# Shaping a minibinder for a bacterial Rrf2 regulator

The binder covers a surface made of short helices, strands and a glycine-rich loop on its target, a bacterial Rrf2 family transcriptional regulator. The target sequence may represent just one domain.

Target: MLTKTTETGIAALIYLALQKNPAPVSPRRIAVTLEVSPTYLAKISHMLVKAGILRSHRGALGGVSLGRAPEEITLLEIVAACQGQVLGSYCRDLEVLEGVCAFHRAMKEIHDSTVKILSRWSLAALIARPGPLSPEAEKTCKMRVVSRKLIIEAATPGSAK

Starting design, a 63-residue minibinder: QSEEEDEREEKALLKKVRKNPRYQKLSKKLKKILDENFAYYFFKIKDGEMTEDEVISEIEEYA

Predicted starting complex, target first:
């Protein structure tokens, strides 16, 4: 299951990917936009920079930008950067297949299927519909904060392009 | 480590940095920049990527 840290990291990446201006954005400004603490966003930003998903520009005022194109950034690597493991350590080593019990094989299949799905989804695919389209969906979707900011930016006269 | 523990450690480290004589010589403007952006530097210091003195040196570049 995705952690709060991973979900926040995904929201931050979607927000950055949809900025019309490619200039770097400070982690503190991202934190204000996403309504999370500056310390928490700085931690997430630091993890994403270490993974090469974000690029840090020199100095605290330099900010961050995407380190690769959105189509080159997968959900799998965002998950790995923010939480390490895709699934909990249910069995000690899911790559061991000889002589293992049926439950271990089931967990291996679940793990492999999850990795395959997360590898298919890119940041580019996420930004194709970054937020909910209806009031009912807004109650369900965790990306609703990003959705509000996208609506405001889309209404800005200079945002067309 | 929890969000609360990180925030506590950040505040403690900032208090230590504020006692550094080089910090005390910073202008009011530069102290404000360092204080408001310390979360960014905290994780760099925690990971060994920067020292306290290197952080102050970088802040001095905004003079």
């Amino acid at each position: 299951m995705l952690t709060k840290t991973t979900e926040t990291g995904i929201a931050a990446l979607i927000y950055l990917a949809l900025q019309k201006n490619p200039a770097p954005v400070s982690p503190r400004r991202i934190a204000v936009t996403l309504e999370v603490s500056p310390t928490y966003l700085a931690k997430i930003s630091h993890m994403l920079v270490k993974a090469g998903i974000l690029r840090s520009h020199r100095g605290a005022l330099g900010g961050v930008s995407l380190g690769r194109a959105p189509e080159e950034i997968t959900l799998l690597e965002i998950v790995a950067a923010c939480q390490g493991q895709v699934l909990g350590s249910y069995c000690r080593d899911l790559e061991v297949l000889e002589g293992v019990c049926a439950f271990h094989r089931a967990m291996k299949e679940i793990h492999d299927s999850t990795v395959k799905i997360l590898s298919r989804w890119s940041l580019a695919a996420l930004i194709a519909r970054p937020g909910p389209l209806s009031p009912e969906a807004e109650k369900t979707c965790k990306m609703r904060v990003v959705s509000r900011k996208l609506i405001i930016e889309a209404a800005t006269p200079g945002s067309a392009k | 480590q929890s969000e609360e523990e990180d925030e506590r450690e950040e505040k403690a480290l900032l208090k230590k940095v504020r006692k550094n004589p080089r910090y005390q010589k910073l202008s009011k403007k530069l102290k404000k920049i360092l204080d408001e952006n310390f979360a960014y530097y905290f994780f760099k210091i925690k990971d060994g990527e920067m020292t306290e003195d290197e952080v102050i040196s970088e802040i001095e570049e905004y003079a």

All structures and binding effects described here are computed, not measured. Every replacement is in the binder, and each mutant is built on and compared with the current lead, initially the starting design.

## Charged contacts and the glycine-rich loop

Binder D6, in helix 1, forms a salt bridge with target K43. What does D6L do? Predicted affinity decreases. Leucine only grazes target T39 and K43, and binder Q1 loses its backbone hydrogen bond to K43. The lysine probably favors an oppositely charged partner.

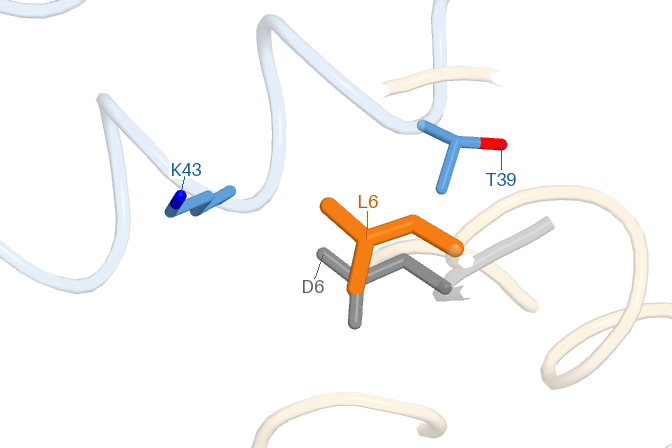
D6L beside target T39 and K43, with the old side chain gray, the new one orange and target residues blue. These views use one predicted model apiece and draw its polar contacts as dashes; some don't hold up in repeat predictions, and the text doesn't count them.

In helix 3, Y41 hydrogen-bonds to the backbone of target A60, and D47 engages target H46 and K50; in helix 4, E61 pairs with target R58. How does Y41V+D47Q+E61R fare? It brings a large predicted loss, with no reliable placement on the target. Removing two acids that face basic residues may contribute, but no single replacement can be blamed.

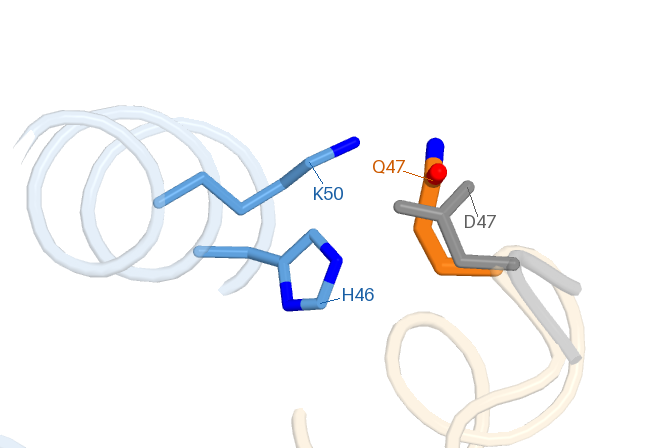
D47Q near target H46 and K50, with the mutant laid onto the earlier design's pose.

R18 has no lasting target contact, while Y62 in helix 4 rests on target L61 and hydrogen-bonds to the backbone of target A60 and L61. What follows from R18Q+Y62A? Predicted binding is essentially unchanged, and the current lead stays. Alanine touches target A60, while binder Y40 gains hydrogen bonds to the backbone of target H57 and G63, perhaps compensating.

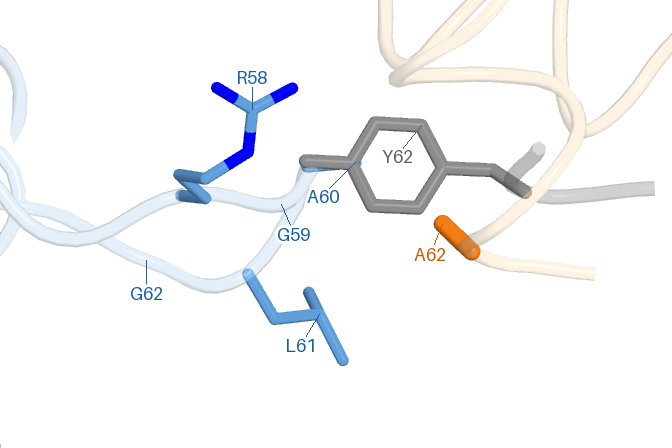
Y62A beside the target loop from R58 to G62.

Along helix 3, I33 touches target L61, Y41 meets target A60, and F43 lies against target T39, A42, K43 and H46. What comes of I33V+Y41F+F43Y? The mutant is much less likely to bind, by the model, and has no dependable pose. Each replacement adds or removes only a methyl or hydroxyl, suggesting a close fit at one or more of these sites.

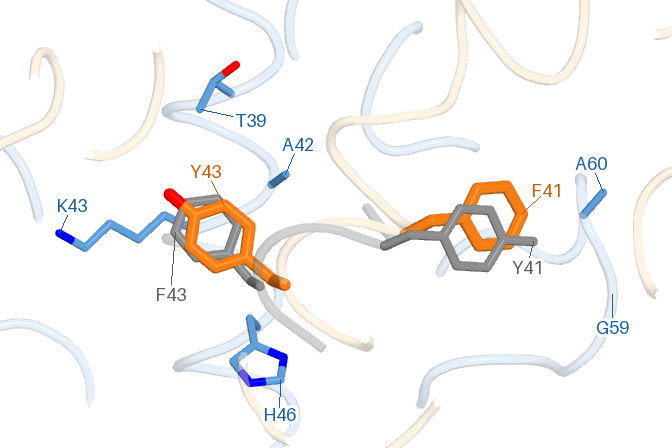
F43Y and Y41F with target T39, A42, K43, H46, G59 and A60.

Helix 4 holds the target loop through E58, hydrogen-bonded to the backbone of target G59, and Y62, lying on target L61. How does E58D+Y62R compare? It ranks about the same in the prediction and is not kept. Aspartate retains the hydrogen bond and touches target R58, while arginine merely brushes the loop. Again, the tyrosine seems dispensable.

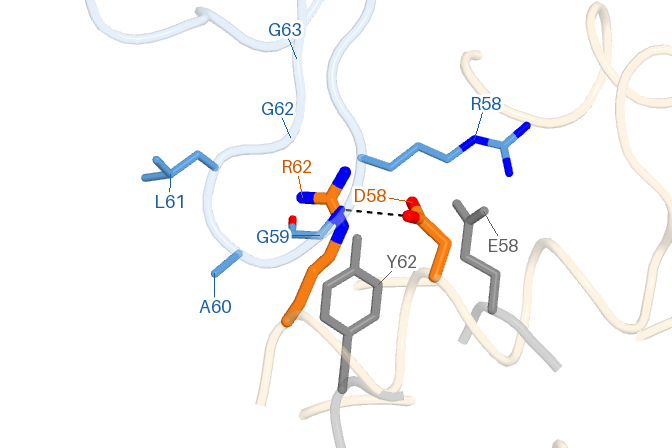
Y62R and E58D beside the target loop from R58 to G63.

D6 pairs with target K43, loop residue N20 has no regular partner, and I33 and Y62 both touch target L61. What is the effect of D6A+N20Y+I33L+Y62A? Predicted affinity decreases sharply, and no convincing complex emerges. Since Y62A was tolerated earlier, suspicion falls on the others, including the lost acid at position 6.

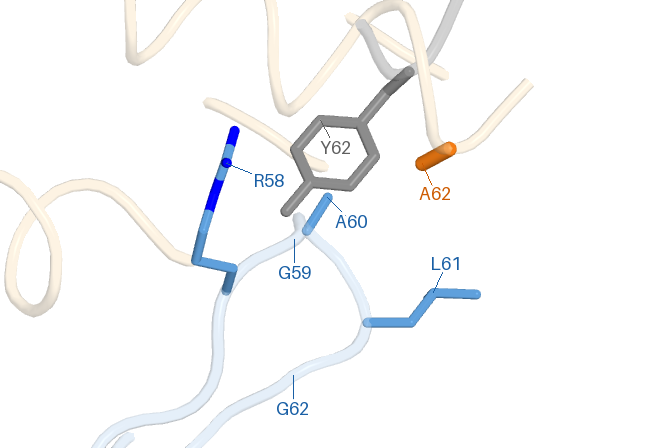
Y62A with target R58, G59, A60, L61 and G62.

E7 hydrogen-bonds to target S37 and touches target T39, while E58 bonds to the backbone of target G59. What happens with the charge reversals E7R+E58K? The mutant is a far poorer predicted binder, with an uncertain position. Added positive charge plausibly suits a surface bearing lysines and arginines badly.

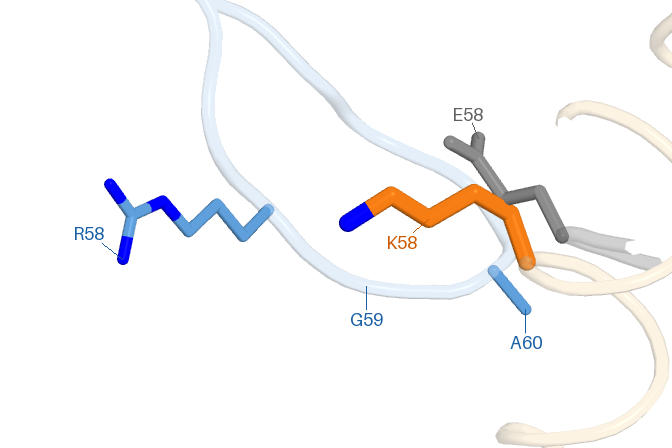
E58K beside target R58, G59 and A60.

## Where helices 1 and 3 meet the target

E10 hydrogen-bonds to target T39, Y41 meets target A60, and F43 covers the target helix from T39 to H46. Where does E10Q+Y41Q+F43R land? It ranks far worse, and the model cannot settle on a pose. Arginine replaces a flat, nonpolar ring with a positive charge near target K43, a possible cause among several.

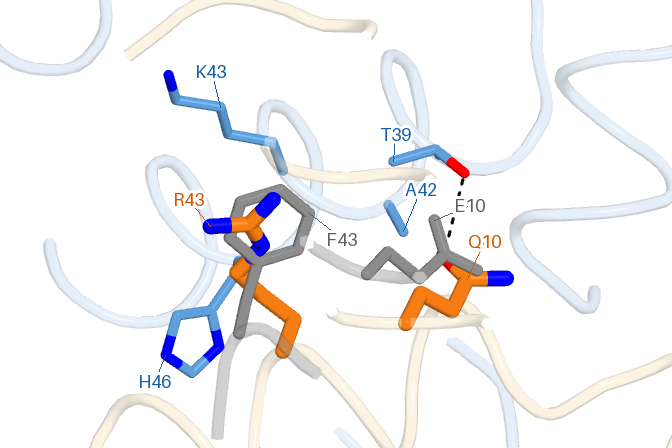
F43R and E10Q with target T39, A42, K43 and H46.

K19 makes no consistent contact, whereas N37 touches target A60 and binder Y40 lies on target G59 and A60. How does K19A+N37E+Y40W perform? It gives a predicted gain and becomes the current lead. Tryptophan nestles among target P27, A42, S45, H46 and V64, and glutamate reaches target R28. Binder K44 gains a hydrogen bond to target S56, while Y41 leaves target A60. Burying the larger ring probably helps, though the replacements are not tested separately.

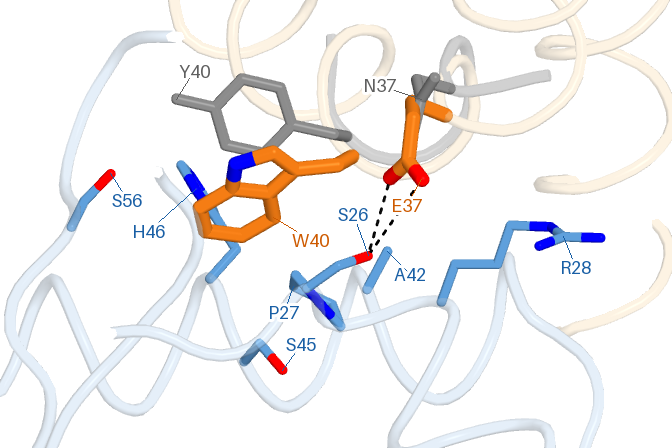
Y40W and N37E among target S26, P27, R28, A42, S45, H46 and S56.

D6 still forms its salt bridge with target K43. What does D6R alone do? Predicted affinity decreases steeply, leaving no trustworthy pose. An attraction has presumably become a repulsion, which agrees with the leucine and alanine mutants in pointing to an acid here.

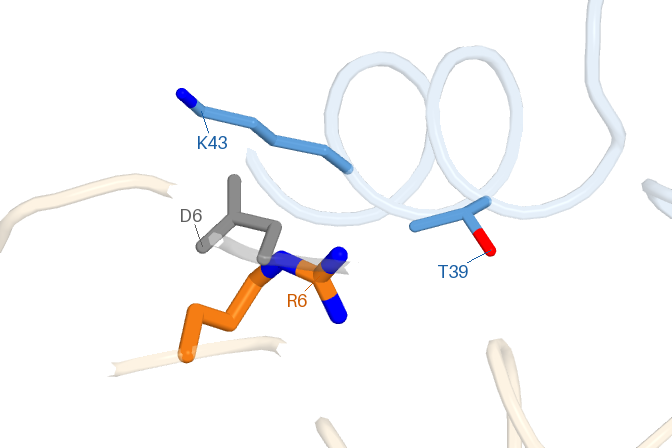
D6R beside target T39 and K43.

Near the start of helix 1, E3 leans on target Y40. How does E3L change things? The mutant is more likely to bind, by the model, and takes over as the current lead. Leucine lies against both target T39 and Y40. A nonpolar side chain likely covers the threonine methyl and tyrosine ring better than a carboxylate, which prefers water.

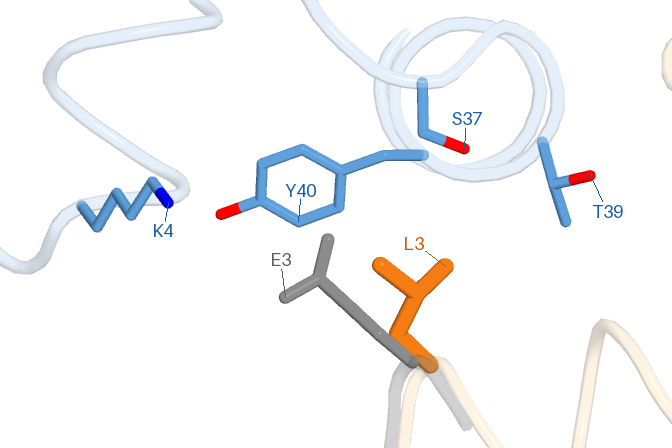
E3L with target K4, S37, T39 and Y40.

E36 skims target R28, E37 forms a salt bridge with it, K44 hydrogen-bonds to target S56, and loop residue E49 skims target R58. What results from E36D+E37L+K44A+E49Q? The predicted loss is large. Leucine finds no steady partner, alanine and glutamine only brush target H46, and binder E58 loses its bond to target G59. The missing salt bridge and hydrogen bonds offer a likely explanation.

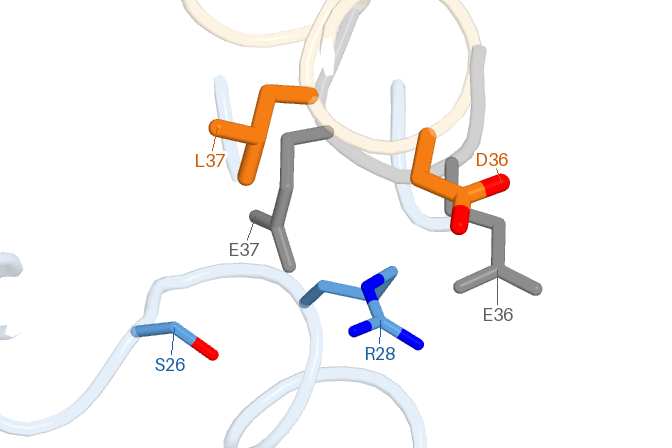
E37L and E36D near target S26 and R28.

E7 contacts target S37 and T39, and F43 sits on the neighboring target helix. How does E7L+F43H turn out? It is a much poorer predicted binder and cannot be placed with confidence. Histidine is smaller and more polar than phenylalanine, and leucine cannot hydrogen-bond to target S37; either could matter.

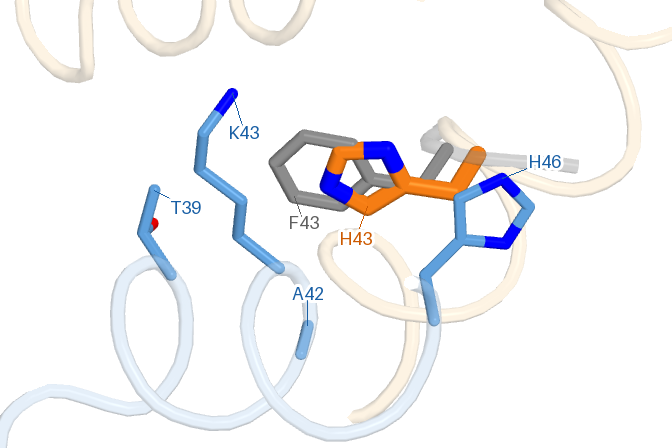
F43H against target T39, A42, K43 and H46.

Q1 makes a backbone hydrogen bond to target K43, W40 fills the hollow between target P27 and H46, K44 bonds to target S56, and M50 touches target R58. What about Q1M+W40F+K44W+M50L? The mutant ranks worse in the model. Methionine and leucine preserve their positions' contacts, and the new tryptophan lies on target H46, V49 and K50. Phenylalanine reaches only target P27 and G63, so an underfilled hollow may be responsible.

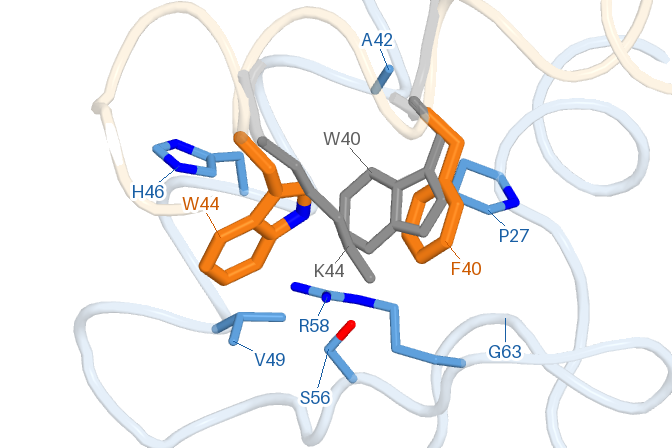
W40F and K44W with target P27, A42, H46, V49, S56, R58 and G63.

## Helices 3 and 4 around the target loop

In the current lead, Y41 has no persistent target contact. What does Y41P bring? It brings a predicted loss. Proline touches target A60, but binder E7 loses its hydrogen bond to target S37, and E58 slips off target R58. Proline lacks the backbone NH used in helical hydrogen bonding, so it may distort helix 3.

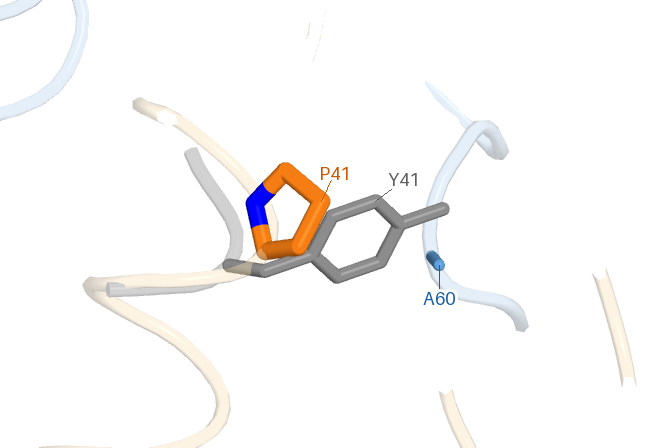
Y41P beside target A60.

E58 touches target R58 and bonds to the backbone of target G59, while Y41 remains unengaged. What happens when both change, in Y41P+E58D? Predicted affinity increases, making this the current lead. Aspartate hydrogen-bonds to the backbone of target A60, proline touches that alanine, and binder I33 and E37 meet target L61. Because proline alone ranked worse, E58D makes the difference in this setting, perhaps because a shorter acid lets the loop sit closer.

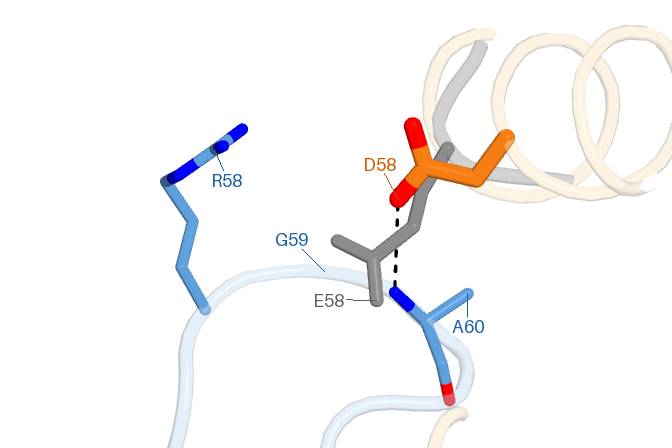
E58D beside target R58, G59 and A60.

## Side chains across the binding face

E10 hydrogen-bonds to target T39, and F43 rests on target A42, K43 and H46. How does E10Y+F43L compare? It is less likely to bind, by the model. Tyrosine touches target T39 without the hydrogen bond, and leucine no longer reaches target K43. Either loss could account for the decline.

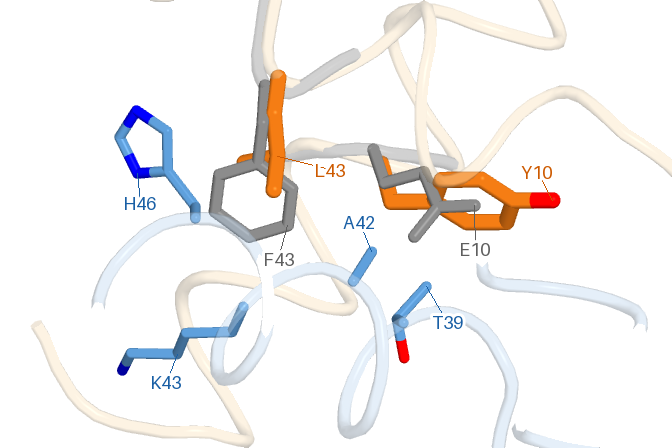
F43L and E10Y with target T39, A42, K43 and H46.

K15 has no regular target partner, while E36, P41 and Y62 touch target R28, A60 and L61, respectively. What does K15A+E36D+P41I+Y62L yield? The mutant is a better predicted binder and becomes the current lead. Isoleucine and leucine keep their nonpolar partners, while aspartate hardly reaches target R28. Binder E37 gains a hydrogen bond to target S26, W40 reaches target V49, and K44 bonds to the backbone of target G62. Removing proline may steady helix 3, but the credit cannot be divided.

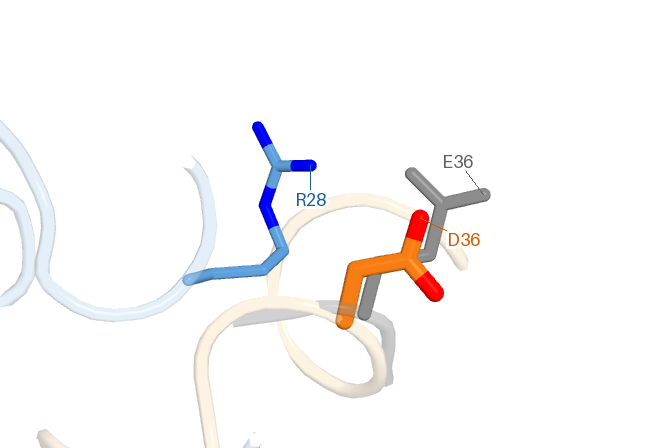
E36D near target R28.

D36 makes only glancing contact with target R28. What is the effect of D36Q? Predicted affinity holds about level, so the current lead stays. Glutamine is just as loosely engaged, suggesting that this charge matters little while binder E37 serves the arginine.

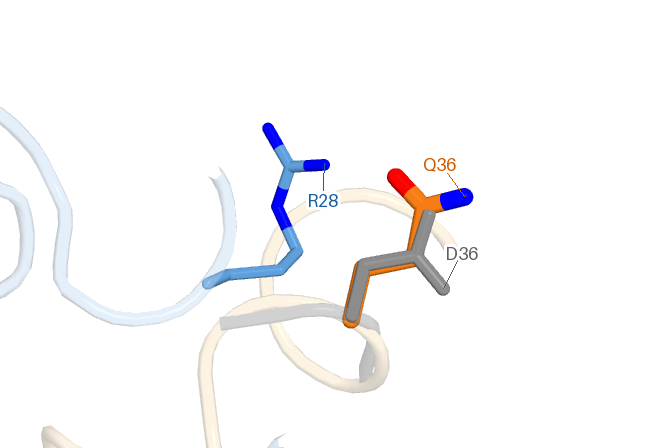
D36Q near target R28.

## What this target wants

The best design overall comes from the K15A+E36D+P41I+Y62L mutant. It ranks far better than the start in predicted binding, with a confidently modelled interface. Relative to the start, it carries E3L+K15A+K19A+E36D+N37E+Y40W+Y41I+E58D+Y62L.

Final design: QSLEEDEREEKALLAKVRANPRYQKLSKKLKKILDDEFAWIFFKIKDGEMTEDEVISDIEELA

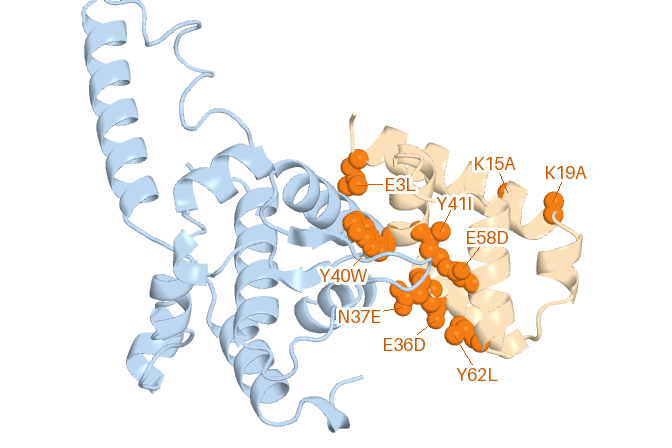
The whole final complex, with the target pale blue, the binder pale orange and side chains that differ from the start as orange spheres.

The predictions favor an aromatic center on binder helix 3: tryptophan at 40, in the hollow lined by target P27, A42, S45, H46, V49 and V64, and phenylalanine at 43, against target A42, K43 and H46. Every mutant replacing W40 or F43 ranks worse, although all carry other replacements too.

Around this center, they favor acids at binder position 6, facing target K43, and 37, facing target R28. Leucine at binder position 3 suits target T39 and Y40. The target's glycine-rich loop offers its backbone to binder K44 and the short acid D58, while binder I33, I41 and L62 cover target A60 and L61. Binder E10 and D47 add hydrogen bonds to target T39 and H46.

Binder positions 36 and 62 appear tolerant. The predictions argue against a nonpolar or basic residue at 6, proline at 41 without the shorter acid at 58, and turning interface acids into bases against this positively charged surface.